Side-chain choices for a minibinder against a Pseudoalteromonas DUF6795 protein

The surface that the binder covers on its target, a DUF6795 domain-containing protein from Pseudoalteromonas, is built mostly of beta strands, with some loops. It presents a mixture of aromatic, aliphatic, polar and charged side chains. The binder is an 87-residue minibinder that meets it mainly through strands of its own.

Target sequence: MFGMFKKQQVDLCSKVQGQLFISGHPAKGIRVHRILTYSGEQEFSDSTVTDSEGCFSLPKYSILSRKPNKPFFESFTHQYIYAEFEGNKSLIWFAKHRGKDELDSFAKKLGNIIGDLTDPEVQFEFNSGVSKVKYFANSRCRWDADFDIVEVFED

Starting binder sequence: MKIYSYIEYTPDGDFILVVAVKDNKKIRFMVEVMNPEGEEKIYFFKVKVNGDPLEQAKKQIDKIETSEIIKEADKELAKRLIEIVLQ

Co-folded model of the target and the binder:
């Protein structure tokens, strides 16, 4: 029925802006991939390459979908970002984004990705902006604030 | 790269989600447990593709200490979902 079931905008991932290093030097020419899985069903992907200063960006990724109109449907996105480095997939960001709307807490982290590909992966928590609710992510990257390391993984 | 995910609920209403990301040498897991109150824990670990990745993953689940958020039933369901993911 046209007009009864409008498509909704679903924000799968905020704009990503970052800078990568290898042992303290800008990581030029590194391909960075983003893979987004919406509610365990649909997969979307894009990629970019770091510039001479190791900088890269990926746009905000949104889709139009009728799935949020379904009863009991839960909107969430698994966000996986990795760099191709030394024949491996070096983790930049692995997290679950809850809901269909962009979250400021995620946008702040993703908009300030800074990391060295030789650093170990960590699991960390960060504030949701809602009392007592924390979010978690895995990354080789580091943030100056709102970045509580819960575990460090050896390579 | 392939991403696999499965969702299930325990009888107590806990939400269990297992996500696996496979590549040539390793499998990364995200295991999420959320209780009916919306409190959640997310566990990340890696296993090697060679050897026995199912047994490696089960050992990782066994290391998780139970709490008010994650119960033994949640850990058992996570193991079953991991079996499905790895088939």
């Amino acid at each position: 029925m046209f007009g009864m079931f409008k498509k909704q905008q679903v924000d799968l991932c905020s704009k990503v802006q970052g800078q990568l290093f290898i042992s303290g030097h800008p990581a030029k020419g590194i391909r960075v991939h983003r893979i987004l899985t919406y509610s365990g069903e649909q997969e979307f992907s894009d990629s970019t390459v770091t510039d001479s200063e190791g900088c890269f960006s990926l746009p905000k990724y949104s889709i139009l979908s009728r799935k949020p109109n379904k009863p009991f449907f839960e909107s969430f996105t698994h966000q996986y970002i990795y760099a191709e480095f030394e024949g491996n997939k070096s983790l930049i960001w692995f997290a679950k984004h809850r809901g269909k709307d962009e979250l400021d807490s995620f946008a702040k982290k993703l908009g300030n990705i800074i990391g060295d590909l030789t650093d170990p992966e960590v699991q960390f928590e960060f504030n949701s902006g809602v009392s007592k609710v924390k979010y978690f992510a895995n990354s080789r990257c580091r943030w100056d604030a709102d970045f509580d390391i819960v575990e460090v993984f050896e390579d | 790269m392939k991403i696999y995910s499965y969702i299930e609920y325990t009888p107590d209403g806990d939400f269990i989600l297992v996500v696996a990301v496979k590549d040539n040498k390793k499998i990364r897991f995200m295991v999420e447990v959320m209780n009916p109150e919306g409190e959640e824990k997310i566990y990340f670990f890696k296993v090697k593709v060679n050897g026995d990745p199912l047994e490696q993953a089960k050992k990782q689940i066994d290391k998780i200490e139970t709490s008010e958020i994650i119960k033994e039933a949640d850990k058992e369901l996570a193991k079953r979902l991991i079996e499905i993911v790895l088939q």

Every structure here, and every gain, loss or tie in binding, is a computational estimate rather than a measurement. Each trial alters the reference, meaning the best design so far, and is compared with it. Residues belong to the binder unless marked as the target's.

Problem 1. Estimate whether L77V improves, impairs or maintains binding.

Solution. It likely maintains binding, and the reference stays. Position 77 lies in the second helix, where neither leucine nor the smaller valine keeps steady contact with the target.

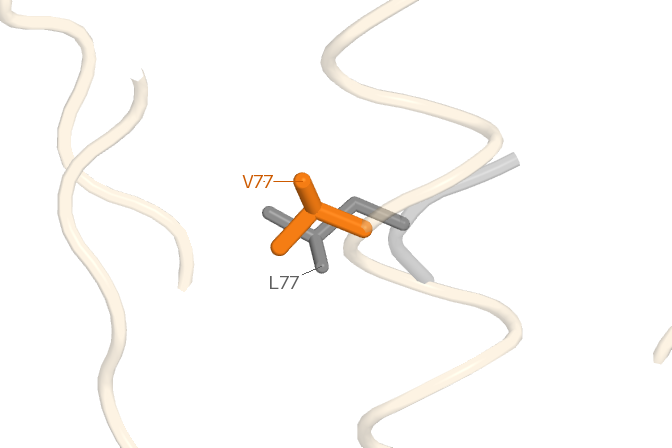
L77V, with the old side chain gray and the new one orange; target residues, blue in these close-ups, are too distant to appear here. These views use one predicted model apiece and draw its polar contacts as dashes; the text follows the consensus of the predictions, so the two can differ.

Problem 2. How would binding shift if the binder took on F44W?

Solution. It would likely weaken, so F44 stays. From the fourth strand, phenylalanine rests against target F94, Q123, A137 and N138. The tryptophan variant cannot be placed reliably, which suggests that its larger double ring fits this site poorly.

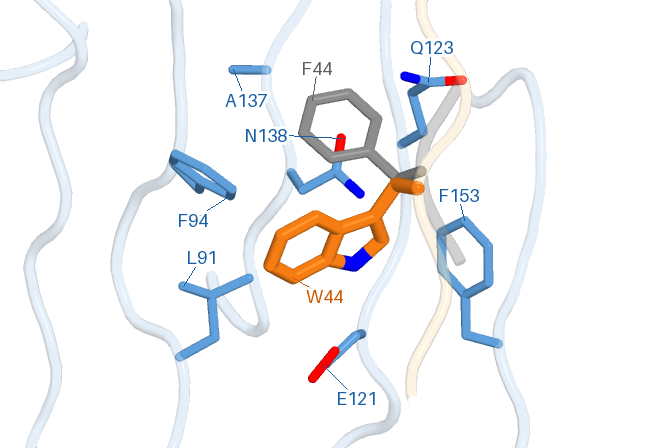
F44W with target residues including F94, Q123, A137 and N138.

Problem 3. How does the M30F variant compare with the reference in affinity?

Solution. It is predicted to match the reference closely and is not kept. Methionine, on the third strand, reaches target H78, F94, A95 and K96, whereas the stiffer phenylalanine meets target F94 and N138. Meanwhile, binder F44 trades target F94 and Q123 for target E121 and F153. The gains and losses appear to balance.

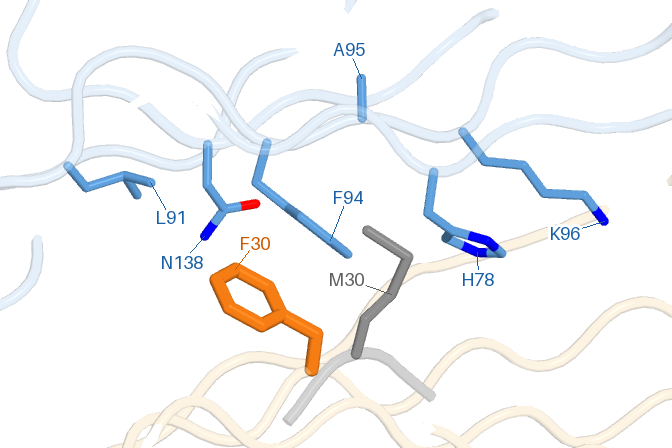
M30F with target H78, L91, F94, A95, K96 and N138.

Problem 4. Is the F44P variant worse at binding than the reference?

Solution. Yes, it is predicted to be worse, and F44 stays. No dependable bound arrangement emerges. Proline removes the aromatic ring that lies against target F94, and it also lacks a backbone NH and tends to distort strands. Either effect could contribute.

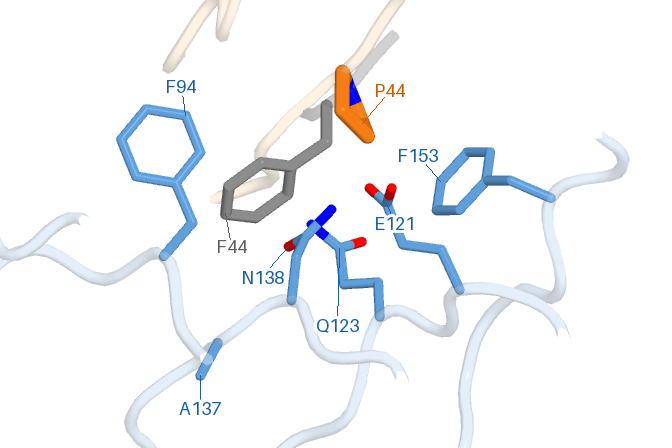
F44P with target residues including F94, Q123, A137 and N138.

Problem 5. How would you characterise the impact of N24E on the bound state?

Solution. The bound state is predicted to be stabilised, and this variant becomes the reference. Neither asparagine nor glutamate at this loop position holds a target contact, so any effect seems indirect. Next door, D23 gains a salt bridge to target K89. However, K26 approaches the like-charged target R140 and R28 loses its hydrogen bond to target Y80, so the contacts do not fully explain the gain.

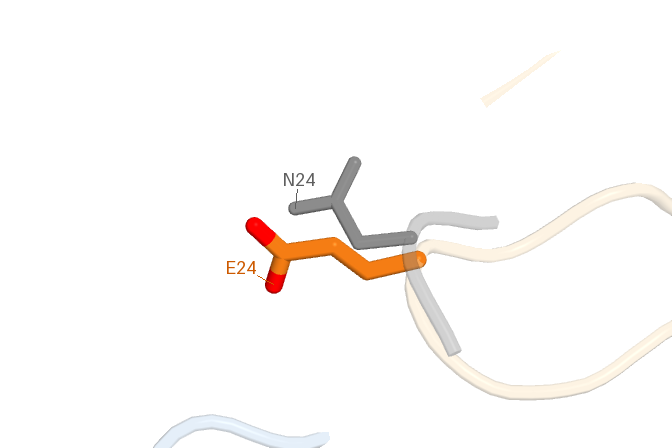
N24E, with no target residue near enough to be drawn.

Problem 6. Which better describes the E40Y variant: a stronger binder than the reference, or a weaker one?

Solution. A weaker one, by prediction, so E40 stays. This fourth-strand glutamate forms a salt bridge with target R98. Tyrosine instead lies against target R98, V133 and F136 and hydrogen-bonds to the backbone of target K134. The added contact apparently fails to repay the lost charge pair and losses elsewhere, including the bridge from D23 to target K89.

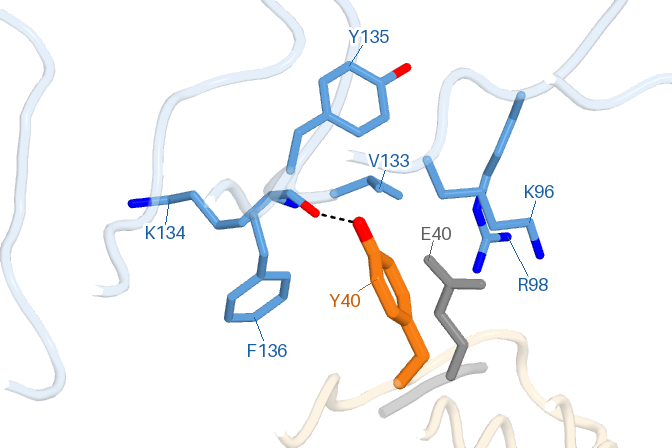
E40Y with target residues including R98, V133, K134 and F136.

Problem 7. Estimate whether I3R improves, impairs or maintains binding.

Solution. It likely impairs binding severely and is dropped. Isoleucine, on the first strand, nestles against target I35 and Y80, while the arginine variant has no trustworthy placement. A long, charged side chain is plausibly costly to bury against these largely hydrophobic partners.

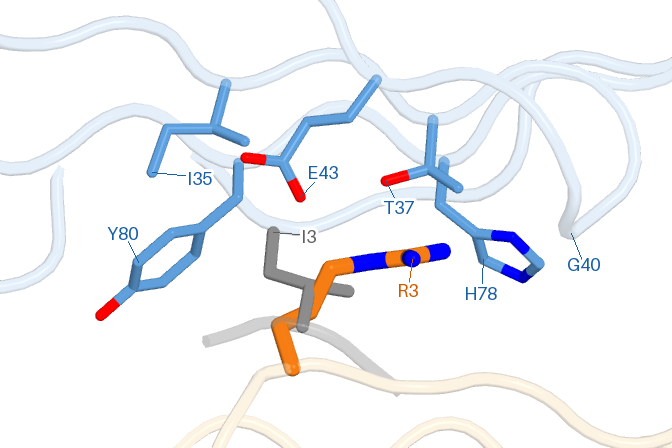
I3R laid onto the earlier design's pose, with target residues including I35, E43 and Y80.

Problem 8. How would binding shift if the binder took on E32D+Y43V?

Solution. It would probably strengthen greatly, and both changes enter the reference. On the third strand, E32 pairs with target K96 and R98, while the shorter aspartate keeps only the lysine. On the fourth, Y43 has no steady partner and valine just grazes target Q123. Elsewhere, E40 gains a salt bridge to target K96, G38 a backbone hydrogen bond to target R98, and F15 a contact with target F76, although the bridge from D23 to target K89 goes. The smaller side chains may let the strands settle better, but neither change can be credited alone.

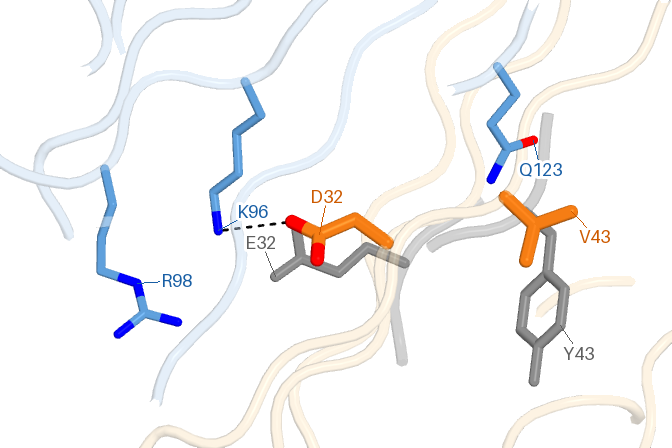
E32D+Y43V with target K96, R98 and Q123.

Problem 9. How does the V21I+I42W variant compare with the reference in affinity?

Solution. It is predicted to fall far short, and neither change is kept. On the second strand, I21 retains valine's partners, target Y80 and F94. On the fourth, W42 still meets target K96 and F136 and adds target A95, but loses isoleucine's backbone hydrogen bond to target Q123. The bulky ring may disturb the strand, though the pairing leaves the responsibility unsettled.

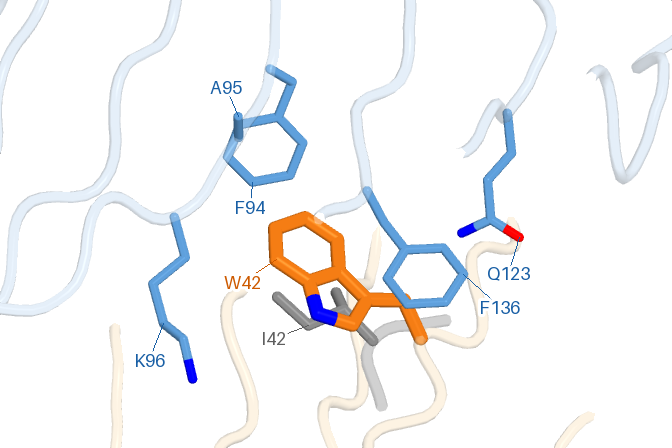
I42W with target F94, A95, K96, Q123 and F136.

Problem 10. Is the L17Y variant worse at binding than the reference?

Solution. Yes, it is predicted to be much worse, so L17 stays. This second-strand leucine leans on target F76, and with tyrosine the bound arrangement becomes uncertain. The site may lack room for the ring or a partner for its hydroxyl.

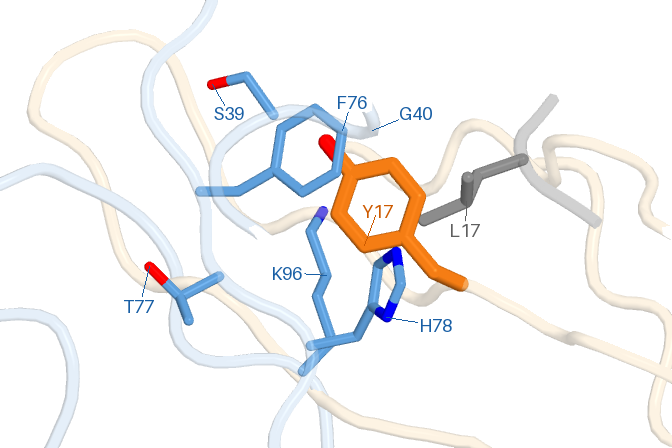
L17Y laid onto the earlier design's pose, with target residues including F76, H78 and K96.

Problem 11. How would you characterise the impact of F44W on the bound state of the current reference?

Solution. The bound state is predicted to be strongly destabilised, and F44 stays. Phenylalanine now contacts target F94, Q123, F136, A137 and N138, with a backbone hydrogen bond to the glutamine. Tryptophan keeps only target F94 and N138, adds target F153 and loses that bond. Its poor showing in two backgrounds suggests that it is too large here.

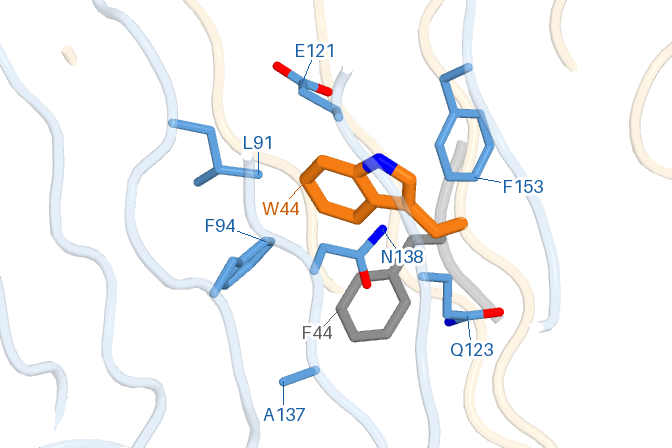
F44W with target residues including F94, Q123, N138 and F153.

Problem 12. Which better describes the M34R variant: a stronger binder than the reference, or a weaker one?

Solution. Neither; it is expected to bind equivalently and is not kept. Methionine, on the third strand, only brushes target K96 and R98. Arginine forms a salt bridge with target E74 but sits near the positive target K96, so attraction and repulsion may cancel.

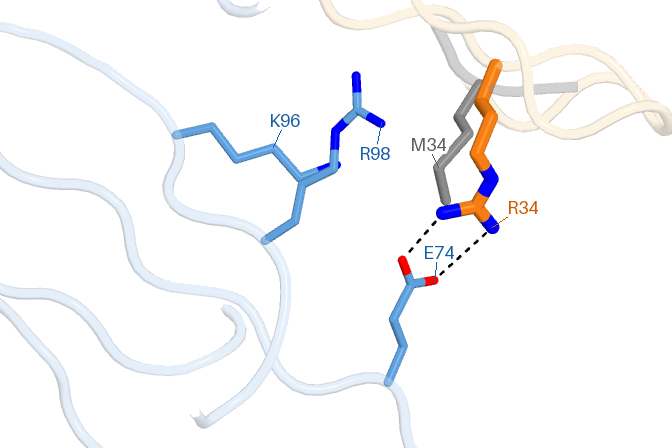
M34R with target E74, K96 and R98.

Problem 13. Estimate whether E40D+V43R improves, impairs or maintains binding.

Solution. It likely impairs binding greatly, and the reference stands. Aspartate preserves the salt bridges to target K96 and R98 but loses glutamate's packing against the latter, while R43 gives up valine's light touch on target Q123. The binder shifts, losing the backbone hydrogen bonds from G38 to target R98 and from F44 to target Q123. Keeping the charge pairs seems insufficient, though the two changes' effects cannot be separated.

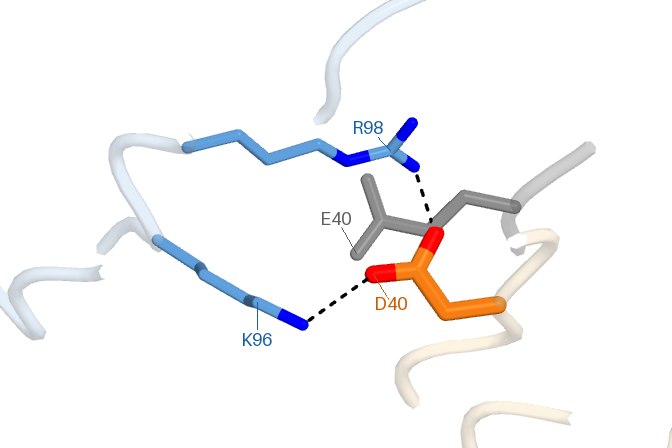
E40D with target K96 and R98.

Problem 14. How would binding shift if the binder took on V19F?

Solution. It would probably strengthen, and the variant becomes the reference. Valine, on the second strand, contacts target H78 and F94. Phenylalanine keeps both and extends to target T37, while L17 and M30 also come against target H78. The ring plausibly fills spare room beside the target's aromatic side chains, outweighing lost contacts such as that of I3 with target I35.

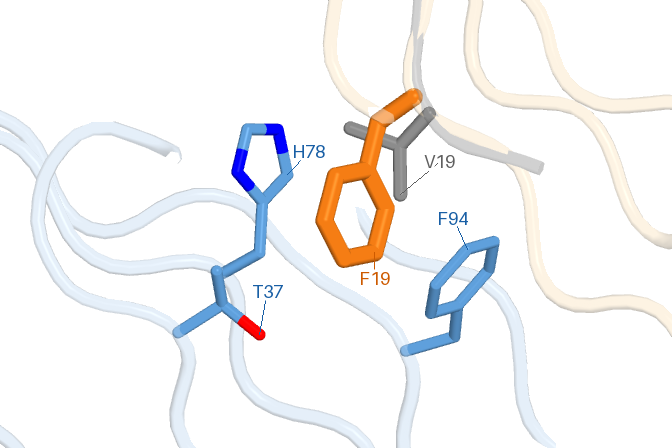
V19F with target T37, H78 and F94.

Problem 15. How does the K25L variant compare with the reference in affinity?

Solution. Its predicted affinity is about the same, so K25 stays. This loop lysine hydrogen-bonds to target N88, whereas leucine only skims target G87 and N88. A new hydrogen bond from K26 to the backbone of target K89 may compensate.

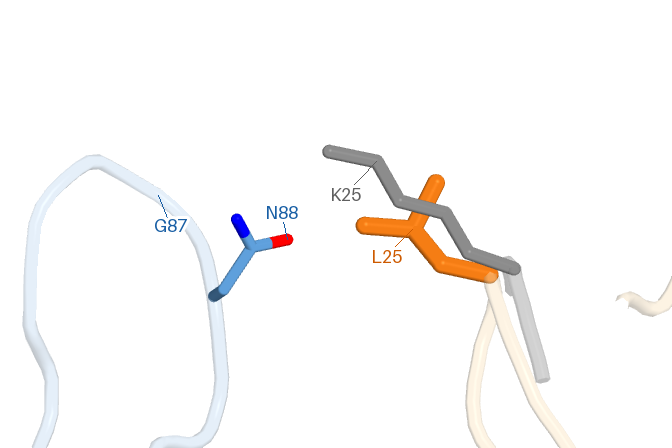
K25L with target G87 and N88.

Problem 16. Is the M1L variant worse at binding than the reference?

Solution. No, it is predicted to be equivalent, and M1 stays. At the tip of the chain, both side chains touch target I35 and K89, with leucine exchanging target Y80 for target Y82. One hydrophobic residue seems to stand in for the other.

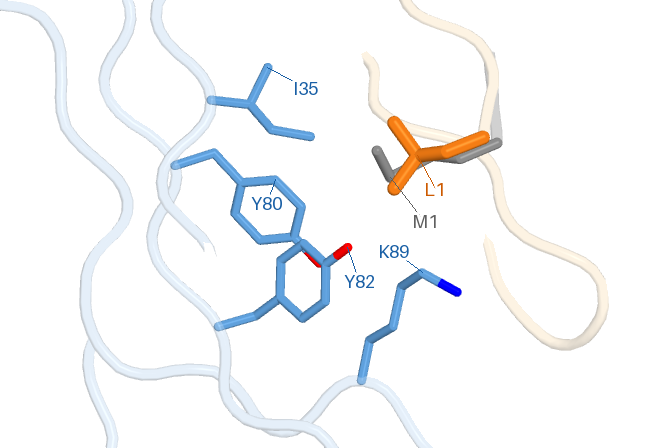
M1L with target I35, Y80, Y82 and K89.

Problem 17. How would you characterise the impact of I7V on the bound state?

Solution. Its predicted stability is essentially unaltered, and I7 stays. The shorter valine loses this first-strand position's contact with target F76, while I3 gains one with target E43. The lost contact is perhaps minor, or offset.

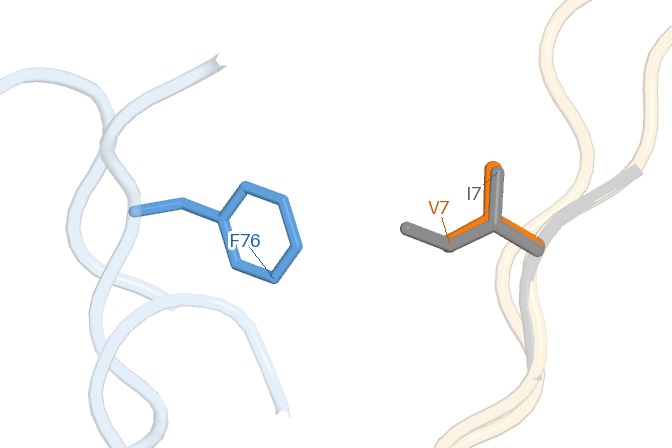
I7V with target F76.

The best design overall carries V19F+N24E+E32D+Y43V. It is predicted to bind far better than the start, and its interface is modelled with confidence.

Final binder sequence: MKIYSYIEYTPDGDFILVFAVKDEKKIRFMVDVMNPEGEEKIVFFKVKVNGDPLEQAKKQIDKIETSEIIKEADKELAKRLIEIVLQ

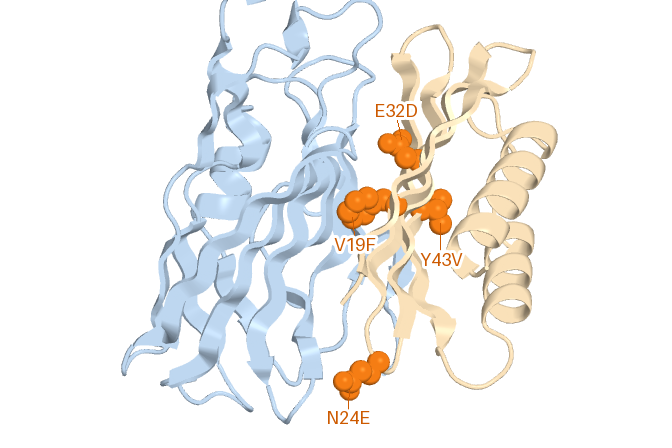
The final complex, with the target pale blue, the binder pale orange and the side chains that differ from the start as orange spheres.

The predictions favor a binder whose strands cover target F76, H78, Y80 and F94 with well-fitted hydrophobic side chains: leucine at 17, phenylalanine at 19, valine at 21 and methionine or phenylalanine at 30. On the fourth strand, I42 and F44 combine packing with backbone hydrogen bonds to target Q123. Acidic residues suit the target's basic patch, with D32 facing target K96 and E40 bridging target K96 and R98. D32 is favored together with V43, and E24 helps without a direct contact.

The predictions disfavor tryptophan or proline at 44, tyrosine at 17 or 40, arginine at 3, and the pairs V21I+I42W and E40D+V43R. Positions 1, 7, 25, 34 and 77 tolerate the changes tried without gaining from them. Extra bulk is favored at 19, but it is no general recipe for this surface.